Designing a nanobody against ubiquitin-related modifier 1

The target is ubiquitin-related modifier 1: MASDTLSLKIEFGGGLELLFSNIRSHKITLPHLVPIDNSMDGTSHVPSSSTPPSATDGDKPIKTKPADVTYLMHYLRDNLLKERAELFMENGTVRPGILVLINDTDWELEGEGEYELKDGDEIVFISTLHGG

The starting nanobody, numbered sequentially along its chain: QVQLQESGGGLVQAGGSLRLSCAASGTISRIINMGWYRQAPGKERELVAGIDSDGGTAYADSVKGRFTISRDNAKNTVYLQMNSLKPEDTAVYYCAVLVRDPYVPGTYRWYWGQGTQVTVSS

All structures and binding outcomes here come from computation, and none has been measured.

Trial 1. L98F/Y103L/R109K/W110F is predicted to strengthen binding over the starting design. In the binder's CDR3 loop, L98 reached only target I126, whereas the larger F98 also lies against target L99 and L101. Covering more of this hydrophobic strand surface is a plausible source of the gain, though four simultaneous mutations leave the credit uncertain. Binder F110 keeps the tryptophan's contacts with target R24 and I126, K109 gives up a salt bridge to target D104, and position 103 has no lasting contact either way. Elsewhere, the binder gains contacts with target T128 and H130 and loses some with N22 and L129. All four mutations carry forward as the running best.

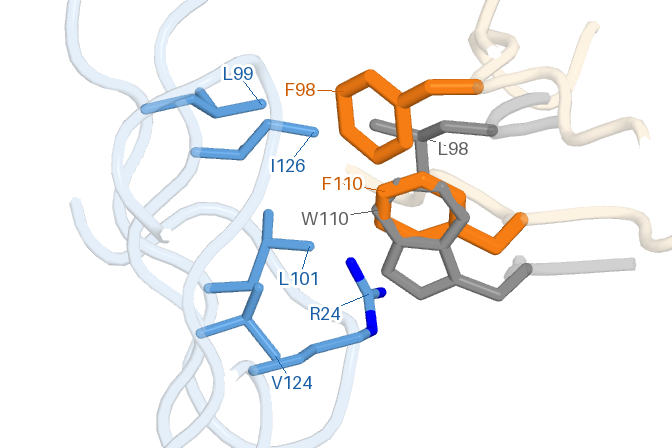
W110F and L98F, with old side chains in gray, new ones in orange, and target R24, L99, L101, V124 and I126 in blue. Here and below, any dashes link polar atoms that lie close in one sampled model; the description keeps to bonds found in a majority of the models.

Trial 2. N33Y/F98Y gives a much lower predicted affinity than the running best. Binder N33, in CDR1, had hydrogen-bonded to the backbone of target S127, and tyrosine may be too bulky to replace it. Y98 would bring a hydroxyl to a greasy surface. The model cannot place this variant reliably, so both explanations are conjecture.

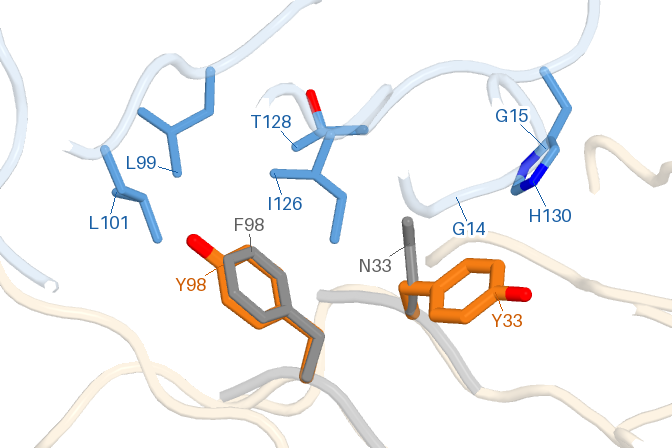
N33Y and F98Y laid onto the earlier pose, near target G14, G15, L99, L101, I126, T128 and H130.

Trial 3. G56L/Y59F/P105E/F110E is predicted to weaken binding sharply, and no dependable complex emerges. Binder G56, in CDR2, had made a backbone hydrogen bond to target H130, while Y59 and P105 only grazed the target. Glutamate at 110 might seem a good partner for target R24, but it removes a ring that rested on both R24 and I126.

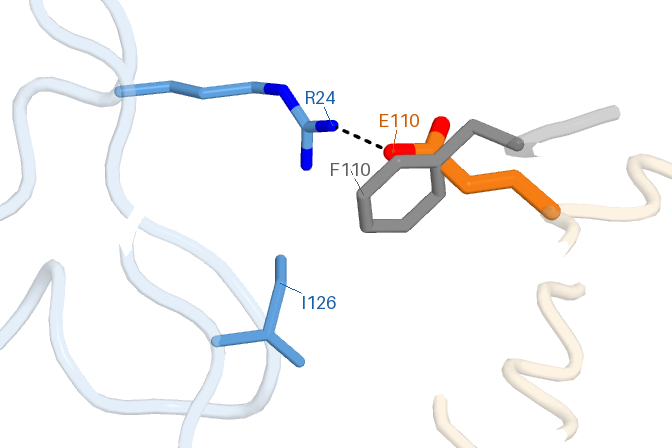
F110E beside target R24 and I126.

Trial 4. With I32N/F98K/T107H/F110W, predicted affinity falls far below the running best, and the binder's placement is uncertain. Binder I32 had leaned on target T128, T107 was peripheral, and W110 restores the starting residue. F98K is the chief suspect, since burying a charge against target L99, L101 and I126 should be costly.

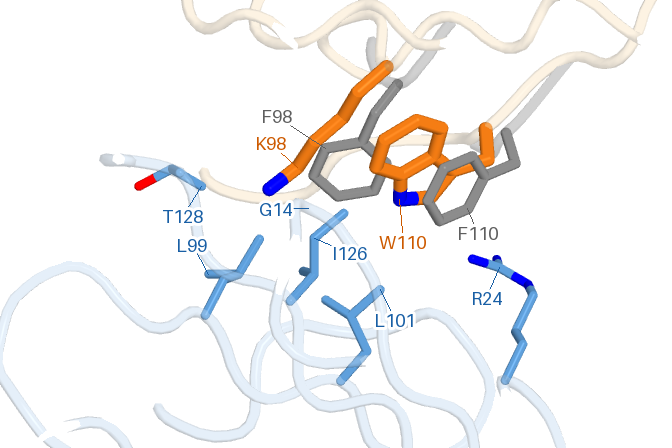
F110W and F98K laid onto the earlier pose, near target G14, R24, L99, L101, I126 and T128.

Trial 5. T57S/A58V/G106R/F110Y leaves predicted affinity about the same. Binder R106 keeps the glycine's backbone hydrogen bond to target D106, adds salt bridges to D106 and E108, and touches L109. Binder Y110 preserves the contacts with target R24 and I126, while positions 57 and 58 lose their contact with target H130. Gains and losses may cancel, or exposed salt bridges may simply be worth little. The running best stays.

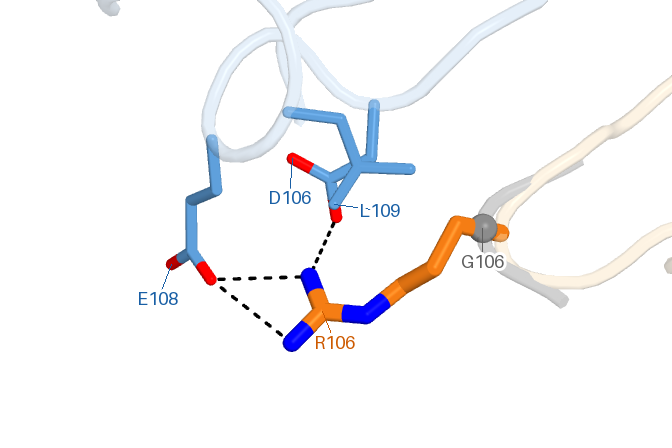
G106R beside target D106, E108 and L109.

Trial 6. D52K/Y59F/F98V/Y108V is predicted to weaken binding greatly, with no trustworthy structure to inspect. Binder D52 had hydrogen-bonded to target H130, and lysine reverses its charge. Binder F98 and Y108 had together covered target L99 and L101, which two short valines probably cannot do.

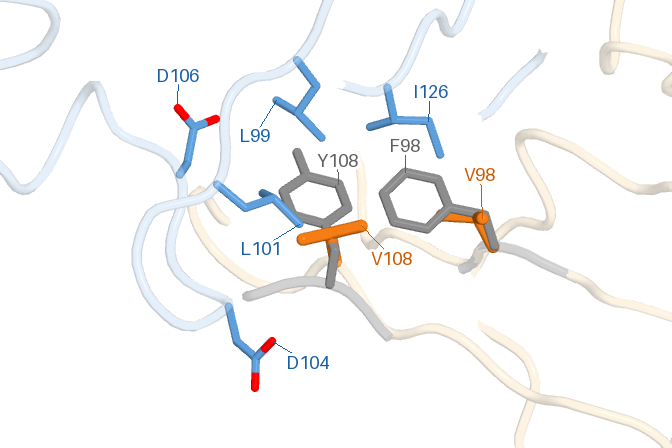
Y108V and F98V laid onto the earlier pose, near target L99, L101, D104, D106 and I126.

Trial 7. For I51T/F98M, predicted affinity is much lower, and the binding mode is unresolved. Methionine keeps binder position 98 hydrophobic but lacks the flat, rigid ring. Binder I51 only brushed target H130, yet this residue usually faces the nanobody's core, so threonine could unsettle CDR2. Either mutation might be responsible.

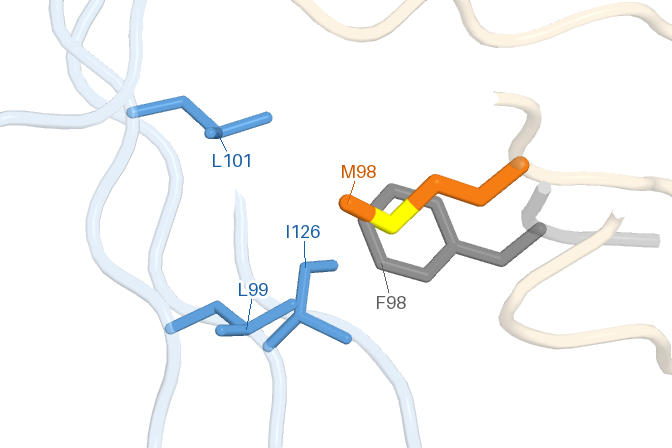
F98M beside target L99, L101 and I126.

Trial 8. I51V/Y108S is predicted to weaken binding by a wide margin. Binder Y108 had rested on target L99 and L101 and formed a backbone-to-backbone hydrogen bond with D104. Serine retains none of this, which suggests that the ring helps hold the backbone in place. The milder I51V may also contribute, since binder V51, D52 and G56 all lose contacts with target H130.

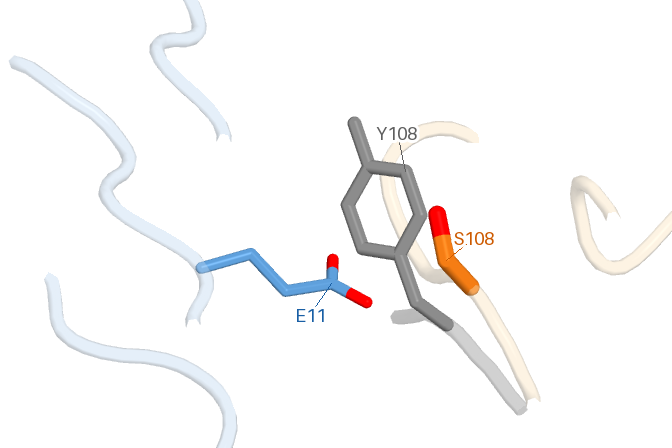
Y108S, with the old binder laid onto the new pose and target E11 drawn.

Trial 9. G56S/F98D lowers predicted affinity drastically and yields no credible arrangement of the two proteins. Aspartate at binder position 98 would have to shed water to sit on target L99, L101 and I126, with no compensating charge among them. Serine at 56 could also disturb the backbone that bonded to target H130.

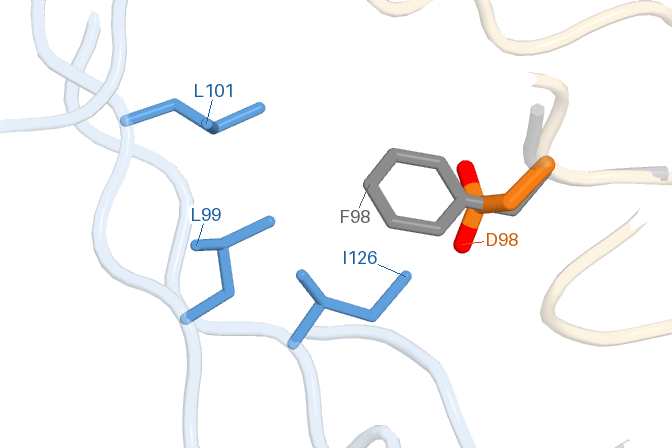
F98D laid onto the earlier pose, near target L99, L101 and I126.

Trial 10. R30S/N33I is predicted to weaken binding severely. Binder position 30 has no persistent contact before or after, which points toward position 33, where isoleucine cannot replace the asparagine's hydrogen bond to the backbone of target S127. The binder shifts, I32 leaves target T128, and D52 and G56 lose contacts with target H130. One small polar residue may therefore position several neighbors.

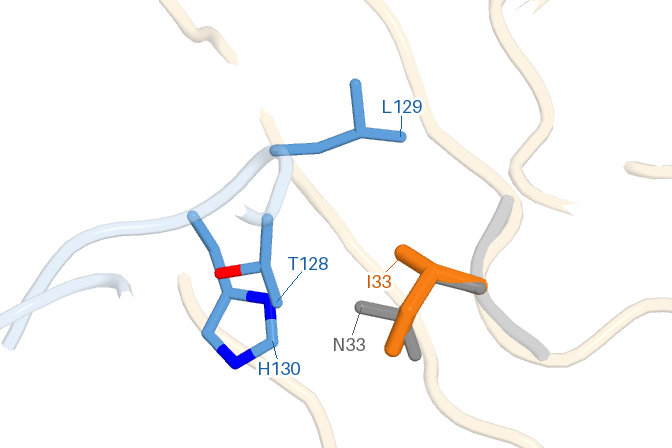
N33I, with the old binder laid onto the new pose, near target T128, L129 and H130.

Trial 11. With D52N/T107H, predicted affinity is lower. Binder N52 is nearly the size of aspartate, yet it loses the hydrogen bonds to target H130 and rests on T128 instead. Binder G56 loses its bond to H130 too. Binder H107 gains a hydrogen bond and packing with target T105, apparently too little to compensate. The carboxylate at 52 seems to matter beyond its shape.

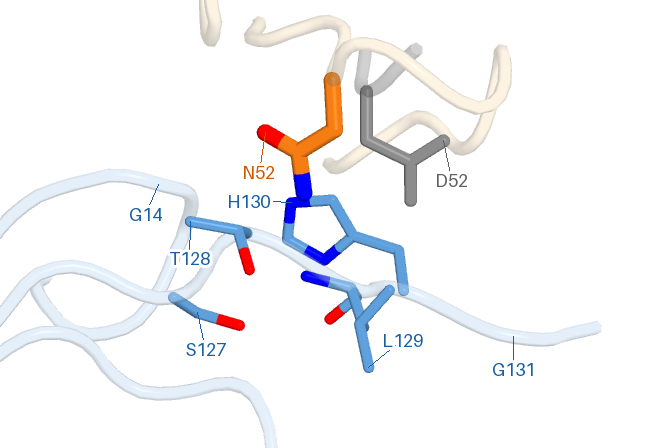
D52N beside target G14, S127, T128, L129, H130 and G131.

Trial 12. N33L/F110W is predicted to weaken binding. Binder W110 touches target R24 and I126 just as phenylalanine did, but L33 trades the hydrogen bond to target S127 for glancing contacts. Binder D52 slides toward target L129, and D52, G56 and A58 lose contacts with H130. The resemblance to trial 10 supports a need for asparagine's polar group at 33.

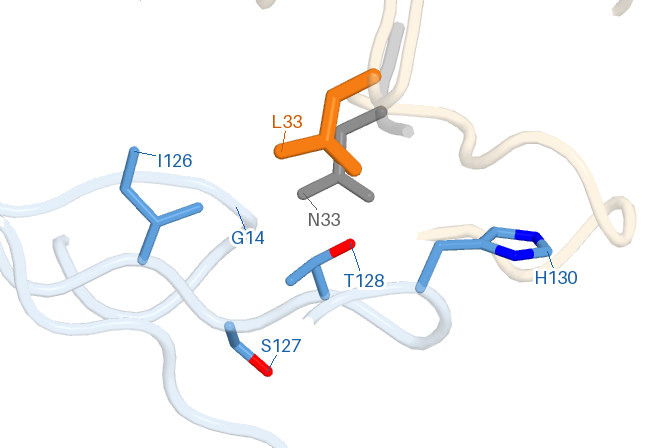
N33L beside target G14, I126, S127, T128 and H130.

Trial 13. Predicted affinity is far lower with G56E/F98L. Back at leucine, binder position 98 reaches target I126 but no longer L99 or L101. Binder E56 lies against target L129 and H130 in place of glycine's backbone hydrogen bond. The surrounding contacts rearrange, and binder I32 leaves target T128, so two separate parts of the interface are disturbed.

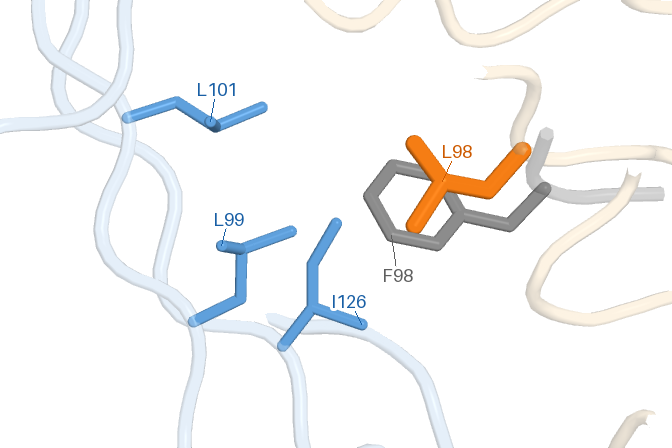
F98L beside target L99, L101 and I126.

Trial 14. T57A/F98L is also predicted to weaken binding. Binder L98 again misses target L99 and L101. Binder T57 had only skimmed target H130, a touch that disappears along with A58's contact there, while framework Y37 gains packing on target R24. This is the clearest evidence for phenylalanine at 98, although T57A may share the cost. The steeper drop in trial 13 suggests that G56E carries a penalty of its own.

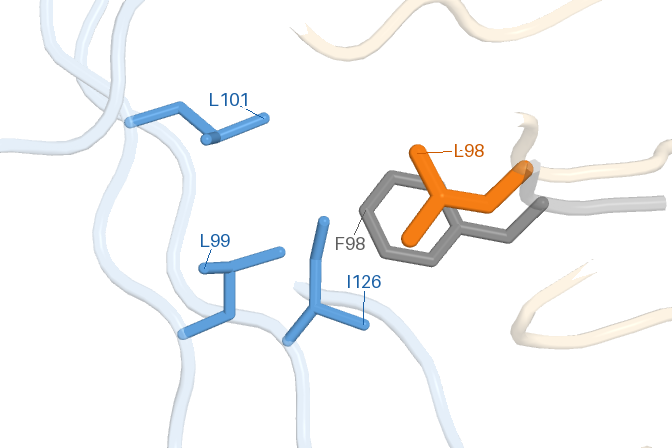
F98L with target L99, L101 and I126 drawn.

Trial 15. D52L/F110D brings a large fall in predicted affinity, and the model settles on no reliable complex. Leucine at binder position 52 cannot make the side-chain hydrogen bonds to target H130. Aspartate at 110 removes the ring from target R24 and I126. As in trial 3, an acid offered to R24 does not rescue the variant.

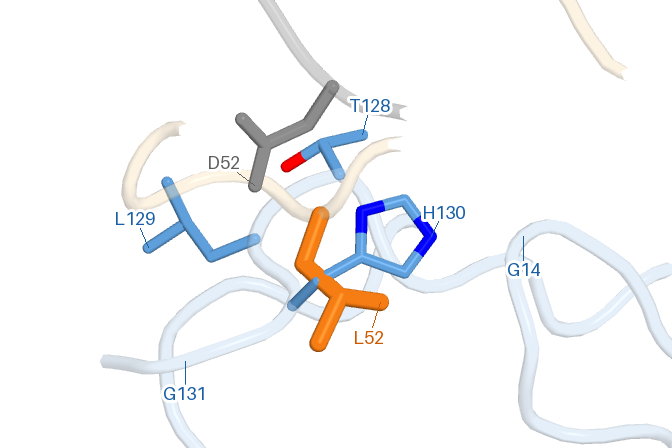
D52L laid onto the earlier pose, near target G14, T128, L129, H130 and G131.

Trial 16. A58V/P105H is predicted to strengthen binding. Binder V58 keeps the alanine's contact with target H130 and extends to G15, where the lack of a side chain presumably leaves room. Binder H105 packs against target L109, which proline had hardly reached. Both add contact without removing any, but the credit cannot be divided, and A58V appeared in trial 5 with no net gain. Both mutations join the running best.

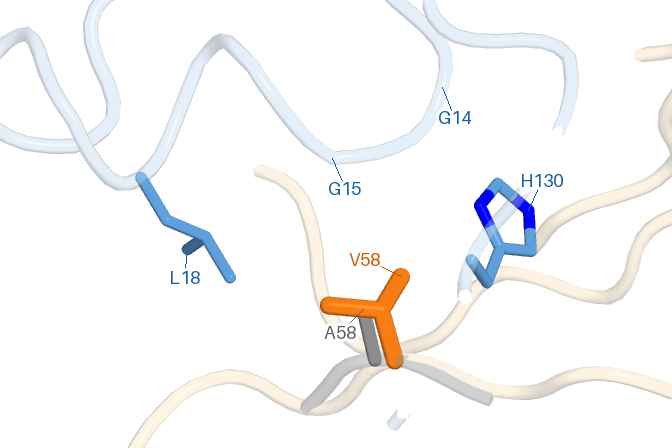
A58V beside target G14, G15, L18 and H130.

Trial 17. D52T/Y59T gives a much lower predicted affinity than the new running best. Binder T52 loses the aspartate's hydrogen bond and packing with target H130, so polarity alone seems insufficient. Binder T59 loses a faint contact with target L18. The whole nanobody shifts, and H105 comes away from target L109.

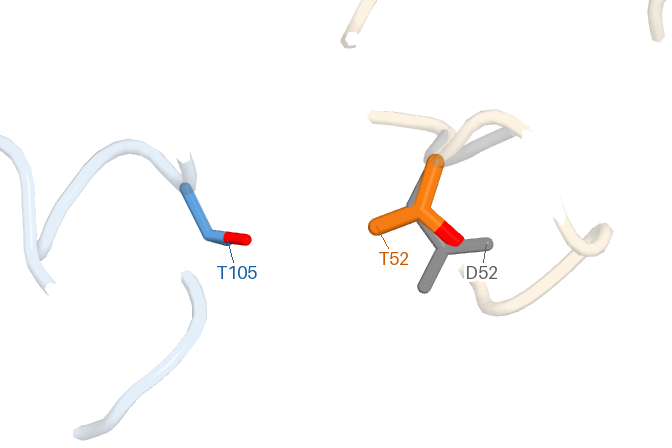
D52T, with the old binder laid onto the new pose and target T105 drawn.

Trial 18. G50R/V58I/Y59L/T107S is predicted to weaken binding substantially. The nanobody adopts a different orientation, in which R50 forms a salt bridge with target D106 and I58 moves from target G15 and H130 to D106, E108 and L109. Binder L59 and S107 make no lasting contact. A long arginine replacing a glycine near target H130 may not fit the earlier arrangement.

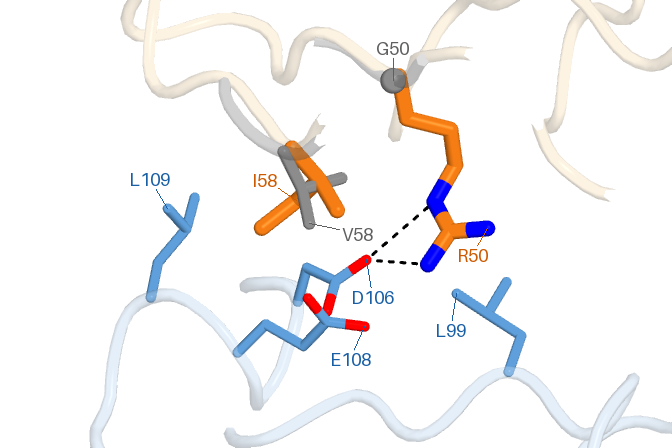
V58I and G50R, with the old binder laid onto the new pose, near target L99, D106, E108 and L109.

The overall best is the trial 16 design, carrying A58V/L98F/Y103L/P105H/R109K/W110F. Its predicted affinity is far higher than the starting design's, and its modelled interface is moderately confident.

Its sequence is: QVQLQESGGGLVQAGGSLRLSCAASGTISRIINMGWYRQAPGKERELVAGIDSDGGTVYADSVKGRFTISRDNAKNTVYLQMNSLKPEDTAVYYCAVFVRDPLVHGTYKFYWGQGTQVTVSS

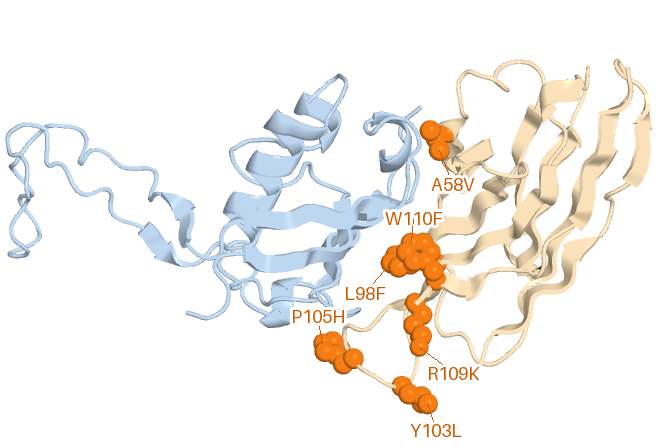
The final complex, with the target in pale blue, the binder in pale orange, and side chains that differ from the start as orange spheres.

So what does this target want? The predictions favor aromatic cover for its hydrophobic strands: binder F98 on L99, L101 and I126, binder Y108 on L99 and L101, and a ring at binder position 110 on R24 and I126. Phenylalanine is the best-supported choice at 98, while tyrosine appears tolerated at 110.

Along the target's tail, they favor small, precisely placed groups: binder N33 bonding to the S127 backbone, and binder D52 bonding to H130, with glycine kept at 56. Binder V58 and H105 add packing at the edges. Binder G106 and Y108 pair with the backbone of target D106 and D104, while framework Y37, L47 and W112, never varied here, hold target E17, L18, N22 and R24.

The predictions argue against shrinking the rings, putting charge on the hydrophobic patch, replacing binder N33 or D52, or counting on extra salt bridges. Since the mutations always came in groups, these preferences remain inferences.